# Fitting an antibody to a Dictyostelium HNH domain

An arginine sits in a loop of our target, offering an antibody a positive tip for salt bridges and a long stem for rings to lie against. The target is an HNH nuclease domain-containing protein from Dictyostelium, possibly a single domain of it.

Target sequence: MLKNNYNNKKEQRQKQQQRPRDLKIYINPSGYRKYYDENSKSWKFTHRTVGQRKVGRELYANEVVHHINKDTSDNRYSNLVVLKKNIHEQVHKSSYNESNCCFRCGRGSHWSSSCYASNDIDGNEL

Starting antibody Fv: VH: EVQLVESGGGLIQPGGSLRLSCAASGLTLSNNIMHWVRQAPGKGLEWVSVLFQLGTTYYADSVKGRFTISRNNSKNTLYLQMNSLRAEDTAIYYCARDNNFYFDSWGQGTLVTVSS VL: DIQMTQSPSSVSASVGDRVTITCRASQGIYNELAWYQQKPGKAPQLLIYAASNLQSGVPPRFSGSGSGTDFTLTITSLQPEDFASYYCQQNYDGDPLTFGGGTKVEIK

Predicted starting complex, target first:
């Protein structure tokens, strides 16, 4: 991103804030909801943006955001969890939820809130 | 053009029941997230309930256990079943479409009056 | 729950006046705030989303600003059709969605 001096940045922000835009709904073929981000001028997945807020950082390439109740329209904080891709695959294959497998390590012996494992079920360091 | 039209309001005694309807056109309810929002006479807006696409529902604490949100996809109609009504449930009830938690389409509302 | 404190509860103003309405969240909500306009006897209508983005068809005399906890709706030259009630609404976590108490803008 190009650096702007203070006056250019302020002017760009004011222009963006004052331009009218339609609030549009977009749902991708897999049922995930998107929104238009005025700052980046791009469409973003709502659930990934919420996941990033929950963890306080951008998501890593091996991270996905899982809908706990599997309703992809339900993007409330309490229904989303950031998972590593291999754990997400385990959750989908087994019809497991957190009561049946740990969302941190993938094992069925405990809840993620009680997880003290050093490695996930596939042997990857946590 | 999205249109939402509520009906089924009226005068009812405390403890009674009513079912509100919201007929939708210009959108398909099964592809949308729908809410009920109410407004007591002369007061502000209060969220009541949400129905997500796969049927997940949530309710404000003030109505939990008494109200049920549902839809009939073939009629493209949203419902609010209200049981055990109380005086504090007196309000105009709006149905609204959720776009990323912004309500971008509203019906004109239907008045429910709960009075002895 | 995220409480939204809106002020003033009412304001009397003349056509052409600048009107400022504030909304304060009980915790940080980034820019996840909407403003609605409700004319007497009508349903609310979305005015501003994401704190500062005008919905299509909204006149440019309306503007929204703020982030974090403090938000402002400004009408720079009040017109007769702007006499209405205004509500803010947070959409930060969706659990639950909450509204400010409203501000009634009345003709002086």

Every structure and binding outcome here is a computational estimate, and none has been measured. HC and LC mark the antibody's heavy and light chains, each numbered sequentially; unmarked residues belong to the target. Our arginine is Arg76. Each round is compared with the best so far, the working design.

## 1. HC 33, LC 30 and LC 94

We begin with HC Ile33Trp, LC Tyr30Trp and LC Gly94Lys. The isoleucine packs against Arg33 and Ser73, the tyrosine lies on Arg53, and the glycine grazes Arg76. Predicted affinity falls, and no reliable pose emerges. Tryptophans may crowd the site, or lysine may repel Arg76.

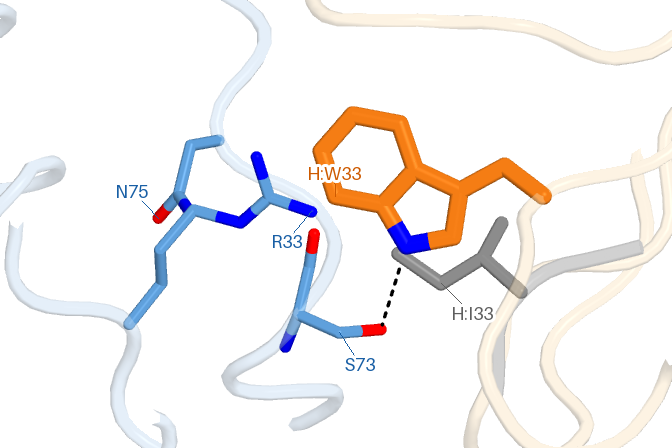
HC Ile33Trp near Arg33, Ser73 and Asn75, with the old side chain gray, the new orange and target residues blue. In every panel, a dashed line is a polar contact in that particular model; the text counts only contacts that most of the models share.

## 2. HC 58

HC Tyr58Ser shrinks a CDR-H2 residue that hydrogen-bonds to Asp74 and Arg76 and packs against the latter. Predicted affinity rises sharply, giving us a new working design.

Serine keeps only the Arg76 hydrogen bond, while HC Thr56 settles against Asp71 and light-chain contacts around Asp22 shift. Perhaps removing the ring lets the loop seat better.

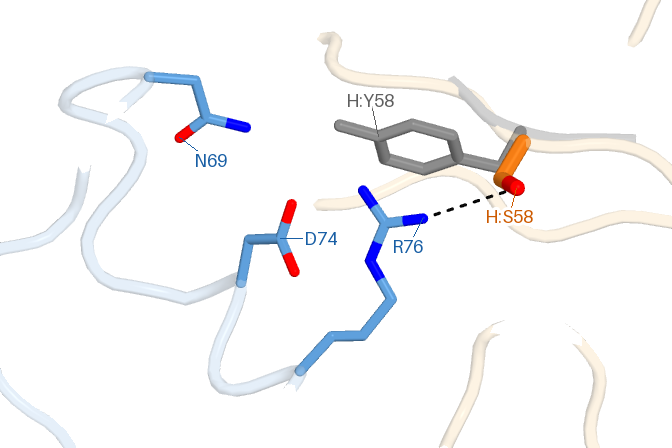
HC Tyr58Ser with Asn69, Asp74 and Arg76.

## 3. HC 53 and HC 55

Next come HC Gln53Tyr and HC Gly55His. The glutamine hydrogen-bonds to Arg33 and, through backbone, to Ser73; the glycine brushes Asp71. The pair comes out far behind in the prediction.

Tyrosine packs against Ile27, Arg33 and Ser73 without those bonds, histidine stays peripheral, and HC Leu54 slips from Asp71 toward Thr72 and Ser73. The added bulk seems to displace CDR-H2.

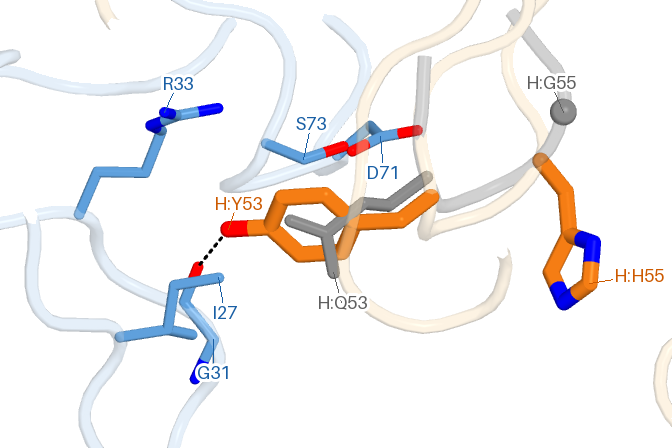
HC Gln53Tyr and HC Gly55His with Ile27, Arg33, Asp71 and Ser73.

## 4. HC 31, HC 58 and LC 49

Now take HC Asn31Ser, HC Ser58Asp and LC Tyr49Val. The asparagine skims Ile27 and Arg33, the serine bonds to Arg76, and the framework tyrosine covers Asp22 and Leu23 while bonding to Arg21's backbone.

By the model, binding is much less likely, and the pose is uncertain. Valine probably lacks tyrosine's reach, though any of the mutations could contribute.

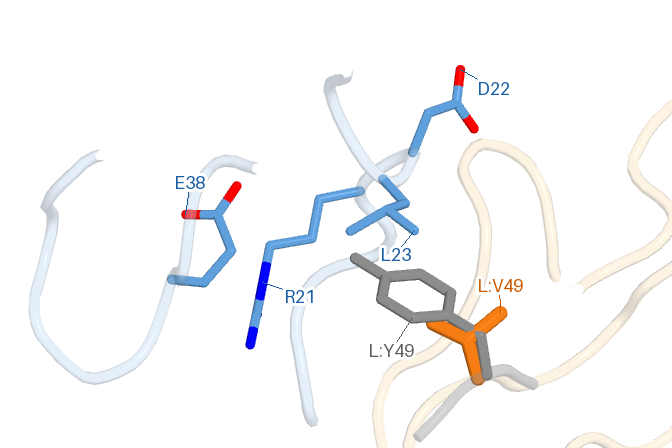
LC Tyr49Val laid onto the earlier pose, with Arg21, Asp22, Leu23 and Glu38.

## 5. LC 30 and LC 56

LC Tyr30Arg replaces the ring on Arg53, and LC Ser56Thr alters a residue with a backbone hydrogen bond to Asp22. Predicted affinity is lower.

The new arginine still packs against Arg53, but threonine makes no lasting contact. LC Tyr92 picks up Arg53 as LC Asn31 loses it. Pairing like charges may be part of the cost.

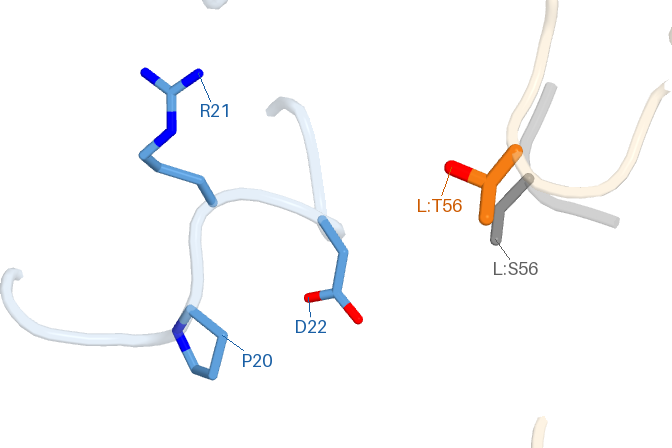
LC Ser56Thr with Pro20, Arg21 and Asp22.

## 6. HC 55, HC 58 and LC 94

This round combines HC Gly55Ala, HC Ser58Val and LC Gly94Leu. The glycines lightly touch Asp71 and Arg76 respectively, and the serine bonds to Arg76. The variant comes out behind in the prediction.

Valine packs against Arg76 without bonding, alanine and leucine add little, and HC Thr56 stops packing on Asp71. Greasy side chains may suit this charged patch poorly.

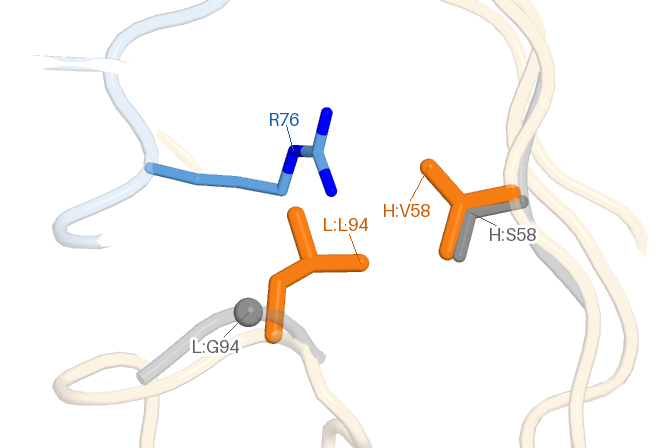
HC Ser58Val and LC Gly94Leu with Arg76.

## 7. HC 54 and LC 53

Consider HC Leu54Arg with LC Asn53Thr. The leucine rests on Asp71 and makes a backbone bond to it; the asparagine hydrogen-bonds to Arg21. Predicted affinity falls.

Arginine preserves the Asp71 contacts, but threonine only grazes Arg21, and LC Gln55 and LC Ser56 lose contacts with Asp22. A loosened CDR-L2 could explain the drop.

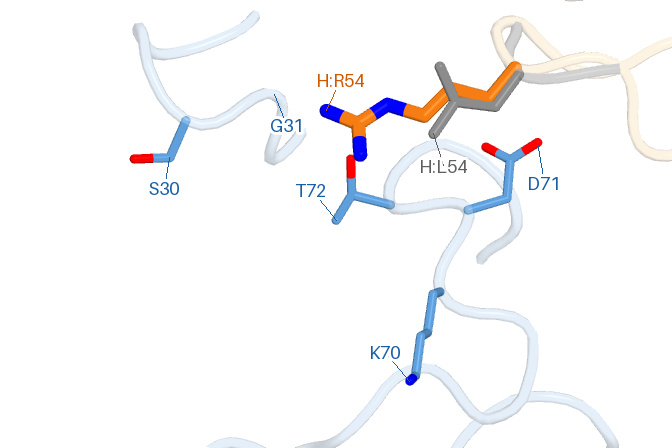
HC Leu54Arg with Lys70, Asp71 and Thr72.

## 8. HC 31, HC 52 and HC 53

Here we have HC Asn31Gly, HC Phe52Trp and HC Gln53Tyr. The asparagine is peripheral, the phenylalanine packs against Ser73, Asp74 and Arg76, and the glutamine bonds to Arg33 and Ser73.

Predicted affinity is far lower, with no dependable pose. Enlarging adjacent residues may overfill the space around Ser73.

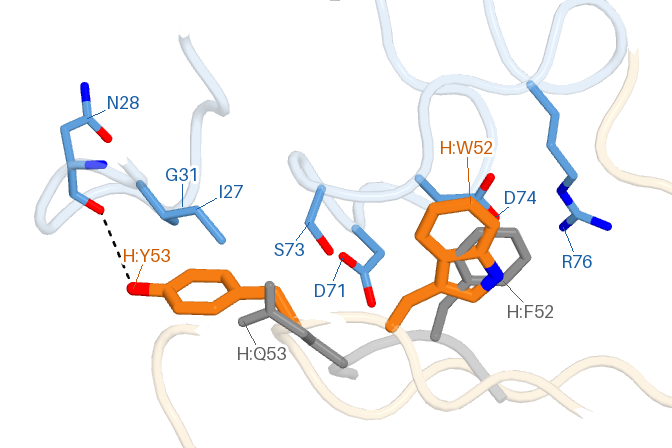
HC Gln53Tyr and HC Phe52Trp with Ile27, Asp71, Ser73, Asp74 and Arg76.

## 9. HC 101 and HC 102

In CDR-H3, HC Phe101Leu and HC Tyr102Arg replace rings lying on Asn75 and Arg76, and on Leu23, respectively. The model finds binding much less likely and cannot place the antibody confidently. Leucine lacks a flat face, and a charge is probably a poor neighbour for Leu23.

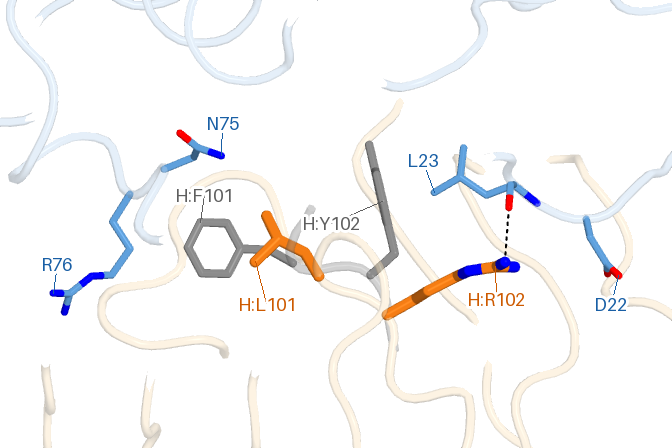
HC Tyr102Arg and HC Phe101Leu with Asp22, Leu23, Asn75 and Arg76.

## 10. HC 54 and LC 92

HC Leu54Arg returns at the Asp71 contact, alongside LC Tyr92Arg, where the tyrosine packs against Tyr77. Predicted affinity rises, and both mutations join the working design.

HC Arg54 holds Asp71 and adds a hydrogen bond to Lys70's backbone, while LC Arg92 still lies on Tyr77. Arginine suits both acids and aromatic faces, but round 7 warns us against crediting HC Arg54 alone.

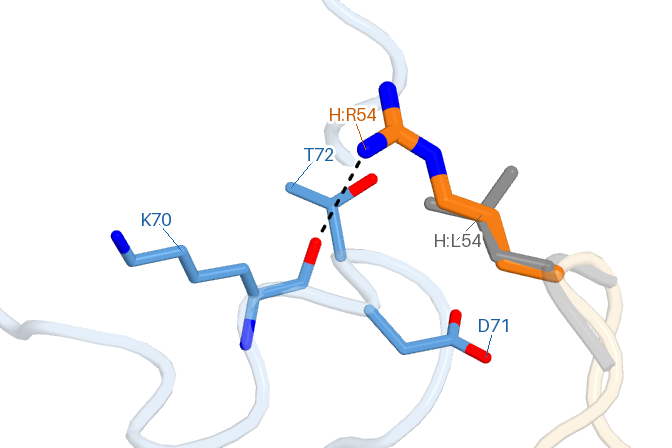
HC Leu54Arg with Lys70, Asp71 and Thr72.

## 11. HC 56

HC Thr56Asn changes a residue that both bonds to and packs against Asp71. It comes out behind in the prediction.

Asparagine keeps the bond but packs against Asn69 instead, and HC Ser58 loses Arg76. Threonine's compact branch probably fits Asp71 better.

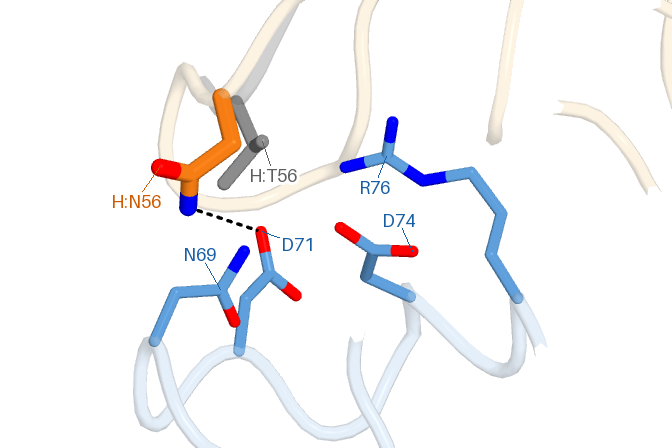
HC Thr56Asn with Asn69, Asp71, Asp74 and Arg76.

## 12. HC 31, HC 52 and LC 56

HC Asn31Gln, HC Phe52Lys and LC Ser56Gly alter a glancing contact with Ile27 and Arg33, the ring against Ser73, Asp74 and Arg76, and hydrogen bonds to Asp22.

Predicted affinity falls steeply, leaving no trustworthy pose. Lysine beside Arg76 is a plausible cause, as is losing the serine hydroxyl.

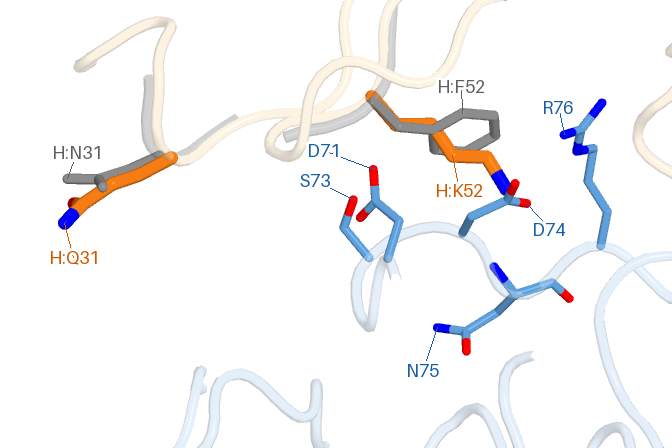
HC Phe52Lys and HC Asn31Gln laid onto the earlier pose, with Ser73, Asp74 and Arg76.

## 13. HC 33

HC Ile33Val trims the side chain packed against Arg33 and Ser73. Predicted affinity is about unchanged, and we keep isoleucine.

Valine only brushes those residues, HC Thr56 switches from Asp71 to Asn69, and LC Arg92 bonds to Tyr77. Either the packing matters little or the shifts compensate.

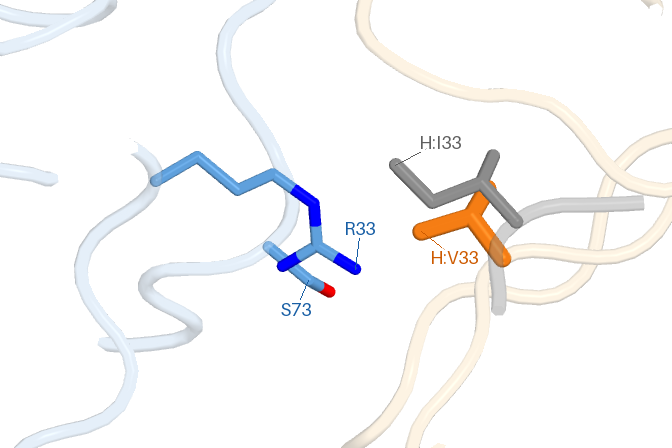
HC Ile33Val with Arg33 and Ser73.

## 14. LC 56, LC 93 and LC 95

We turn to LC Ser56Ala, LC Asp93Glu and LC Asp95Trp. The serine bonds to Asp22, LC Asp93 skims Arg76 and Tyr77, and LC Asp95 forms a salt bridge with Arg76.

This variant lands far behind in the prediction, without a credible pose. Removing Arg76's charged partner is a likely contributor.

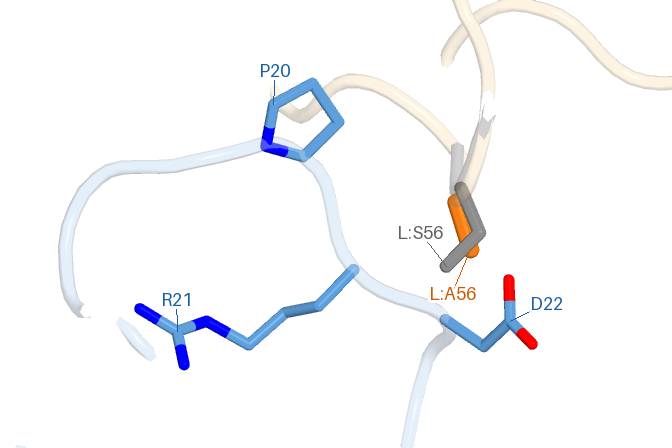
LC Ser56Ala laid onto the earlier pose, with Pro20, Arg21 and Asp22.

## 15. HC 52 and HC 54

HC Phe52Asp and HC Arg54Glu replace the ring on Ser73, Asp74 and Arg76 and the arginine holding Lys70 and Asp71. Predicted affinity is much lower, and the placement is unresolved. The new acids would presumably repel Asp71 and Asp74.

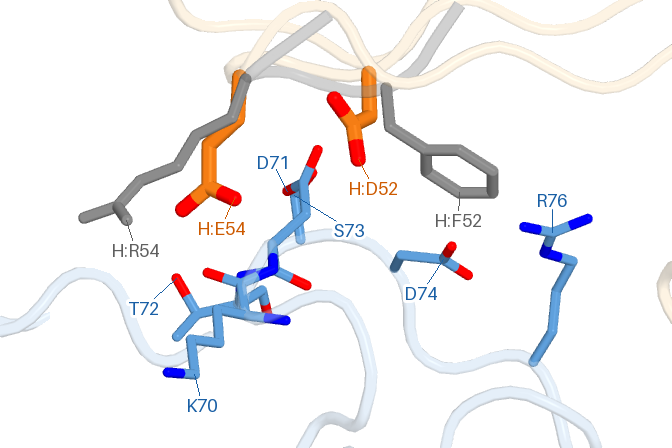
HC Phe52Asp and HC Arg54Glu laid onto the earlier pose, with Lys70, Asp71, Asp74 and Arg76.

## 16. LC 53, LC 91 and LC 93

Now come LC Asn53Thr, LC Asn91Gly and LC Asp93Asn. Neither asparagine has a persistent contact at this stage, and the aspartate grazes Arg76 and Tyr77. By the model, this variant is more likely to bind, so it becomes the working design.

Threonine packs against Glu38, glycine makes no stable contact, and the new asparagine brushes Tyr77. CDR-H3 rearranges over Leu23 and Ile25, while HC Ser58 releases Arg76. The gain may be indirect, especially since the same threonine accompanied a loss in round 7.

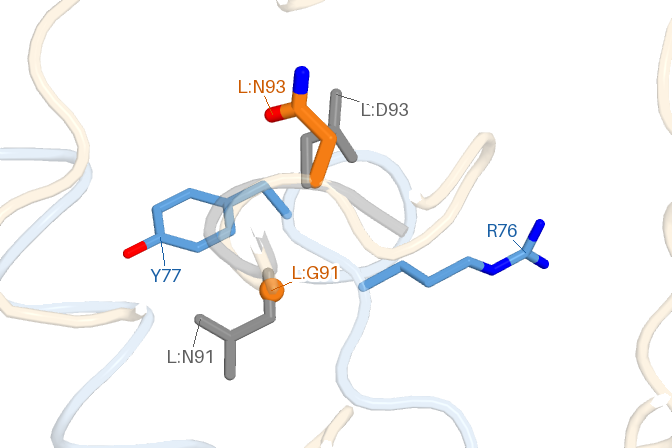
LC Asp93Asn and LC Asn91Gly with Arg76 and Tyr77.

## 17. HC 52 and LC 30

HC Phe52Leu and LC Tyr30Ser remove the ring against Ser73, Asp74 and Arg76 and the ring that packs on Arg53 and bonds to its backbone. Predicted affinity falls heavily, and no convincing pose remains. Both target arginines probably lose a flat surface to lean on.

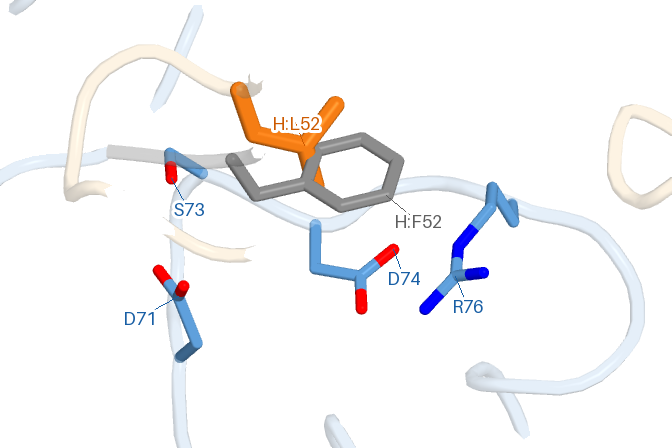
HC Phe52Leu with Asp71, Ser73, Asp74 and Arg76.

## What this target wants

The best design comes from round 16 and carries HC Leu54Arg, HC Tyr58Ser, LC Asn53Thr, LC Asn91Gly, LC Tyr92Arg and LC Asp93Asn. Its modelled interface is confident, and its predicted affinity is far above the start's.

Final sequence: VH: EVQLVESGGGLIQPGGSLRLSCAASGLTLSNNIMHWVRQAPGKGLEWVSVLFQRGTTSYADSVKGRFTISRNNSKNTLYLQMNSLRAEDTAIYYCARDNNFYFDSWGQGTLVTVSS VL: DIQMTQSPSSVSASVGDRVTITCRASQGIYNELAWYQQKPGKAPQLLIYAASTLQSGVPPRFSGSGSGTDFTLTITSLQPEDFASYYCQQGRNGDPLTFGGGTKVEIK

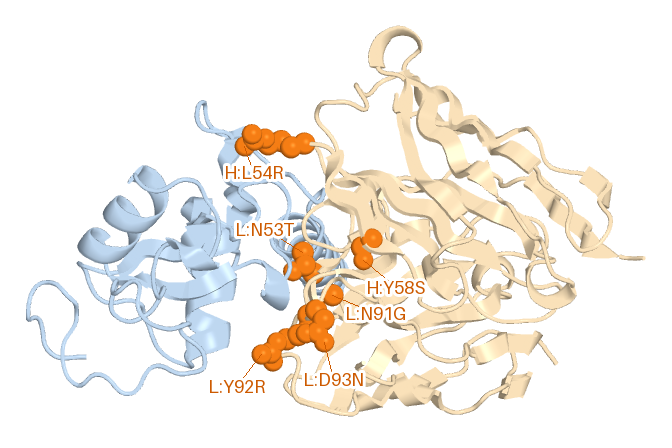
The final complex, with the target pale blue, the antibody pale orange and mutated side chains as orange spheres.

Around Arg76, the predictions favor rings at HC 52 and HC 101, an acid at LC 95 and a small serine at HC 58, where shedding tyrosine gives the clearest gain. Along Lys70 to Ser73, they favor HC Gln53, HC Arg54 and HC Thr56 as hydrogen-bonding partners. Arg53 takes a ring and an acid, LC Tyr30 and LC Glu32, while Tyr77 accepts LC Arg92. The Arg21 to Leu23 stretch is served by tyrosines at LC 49 and HC 102 and a serine at LC 56.

Most of these preferences are inferred from combined mutations. With that caution, the predictions favor preserving the contact rings and salt bridges, and avoiding extra bulk near Ser73, acids facing Asp71 and Asp74, and positive charges directly against Arg53 or Arg76.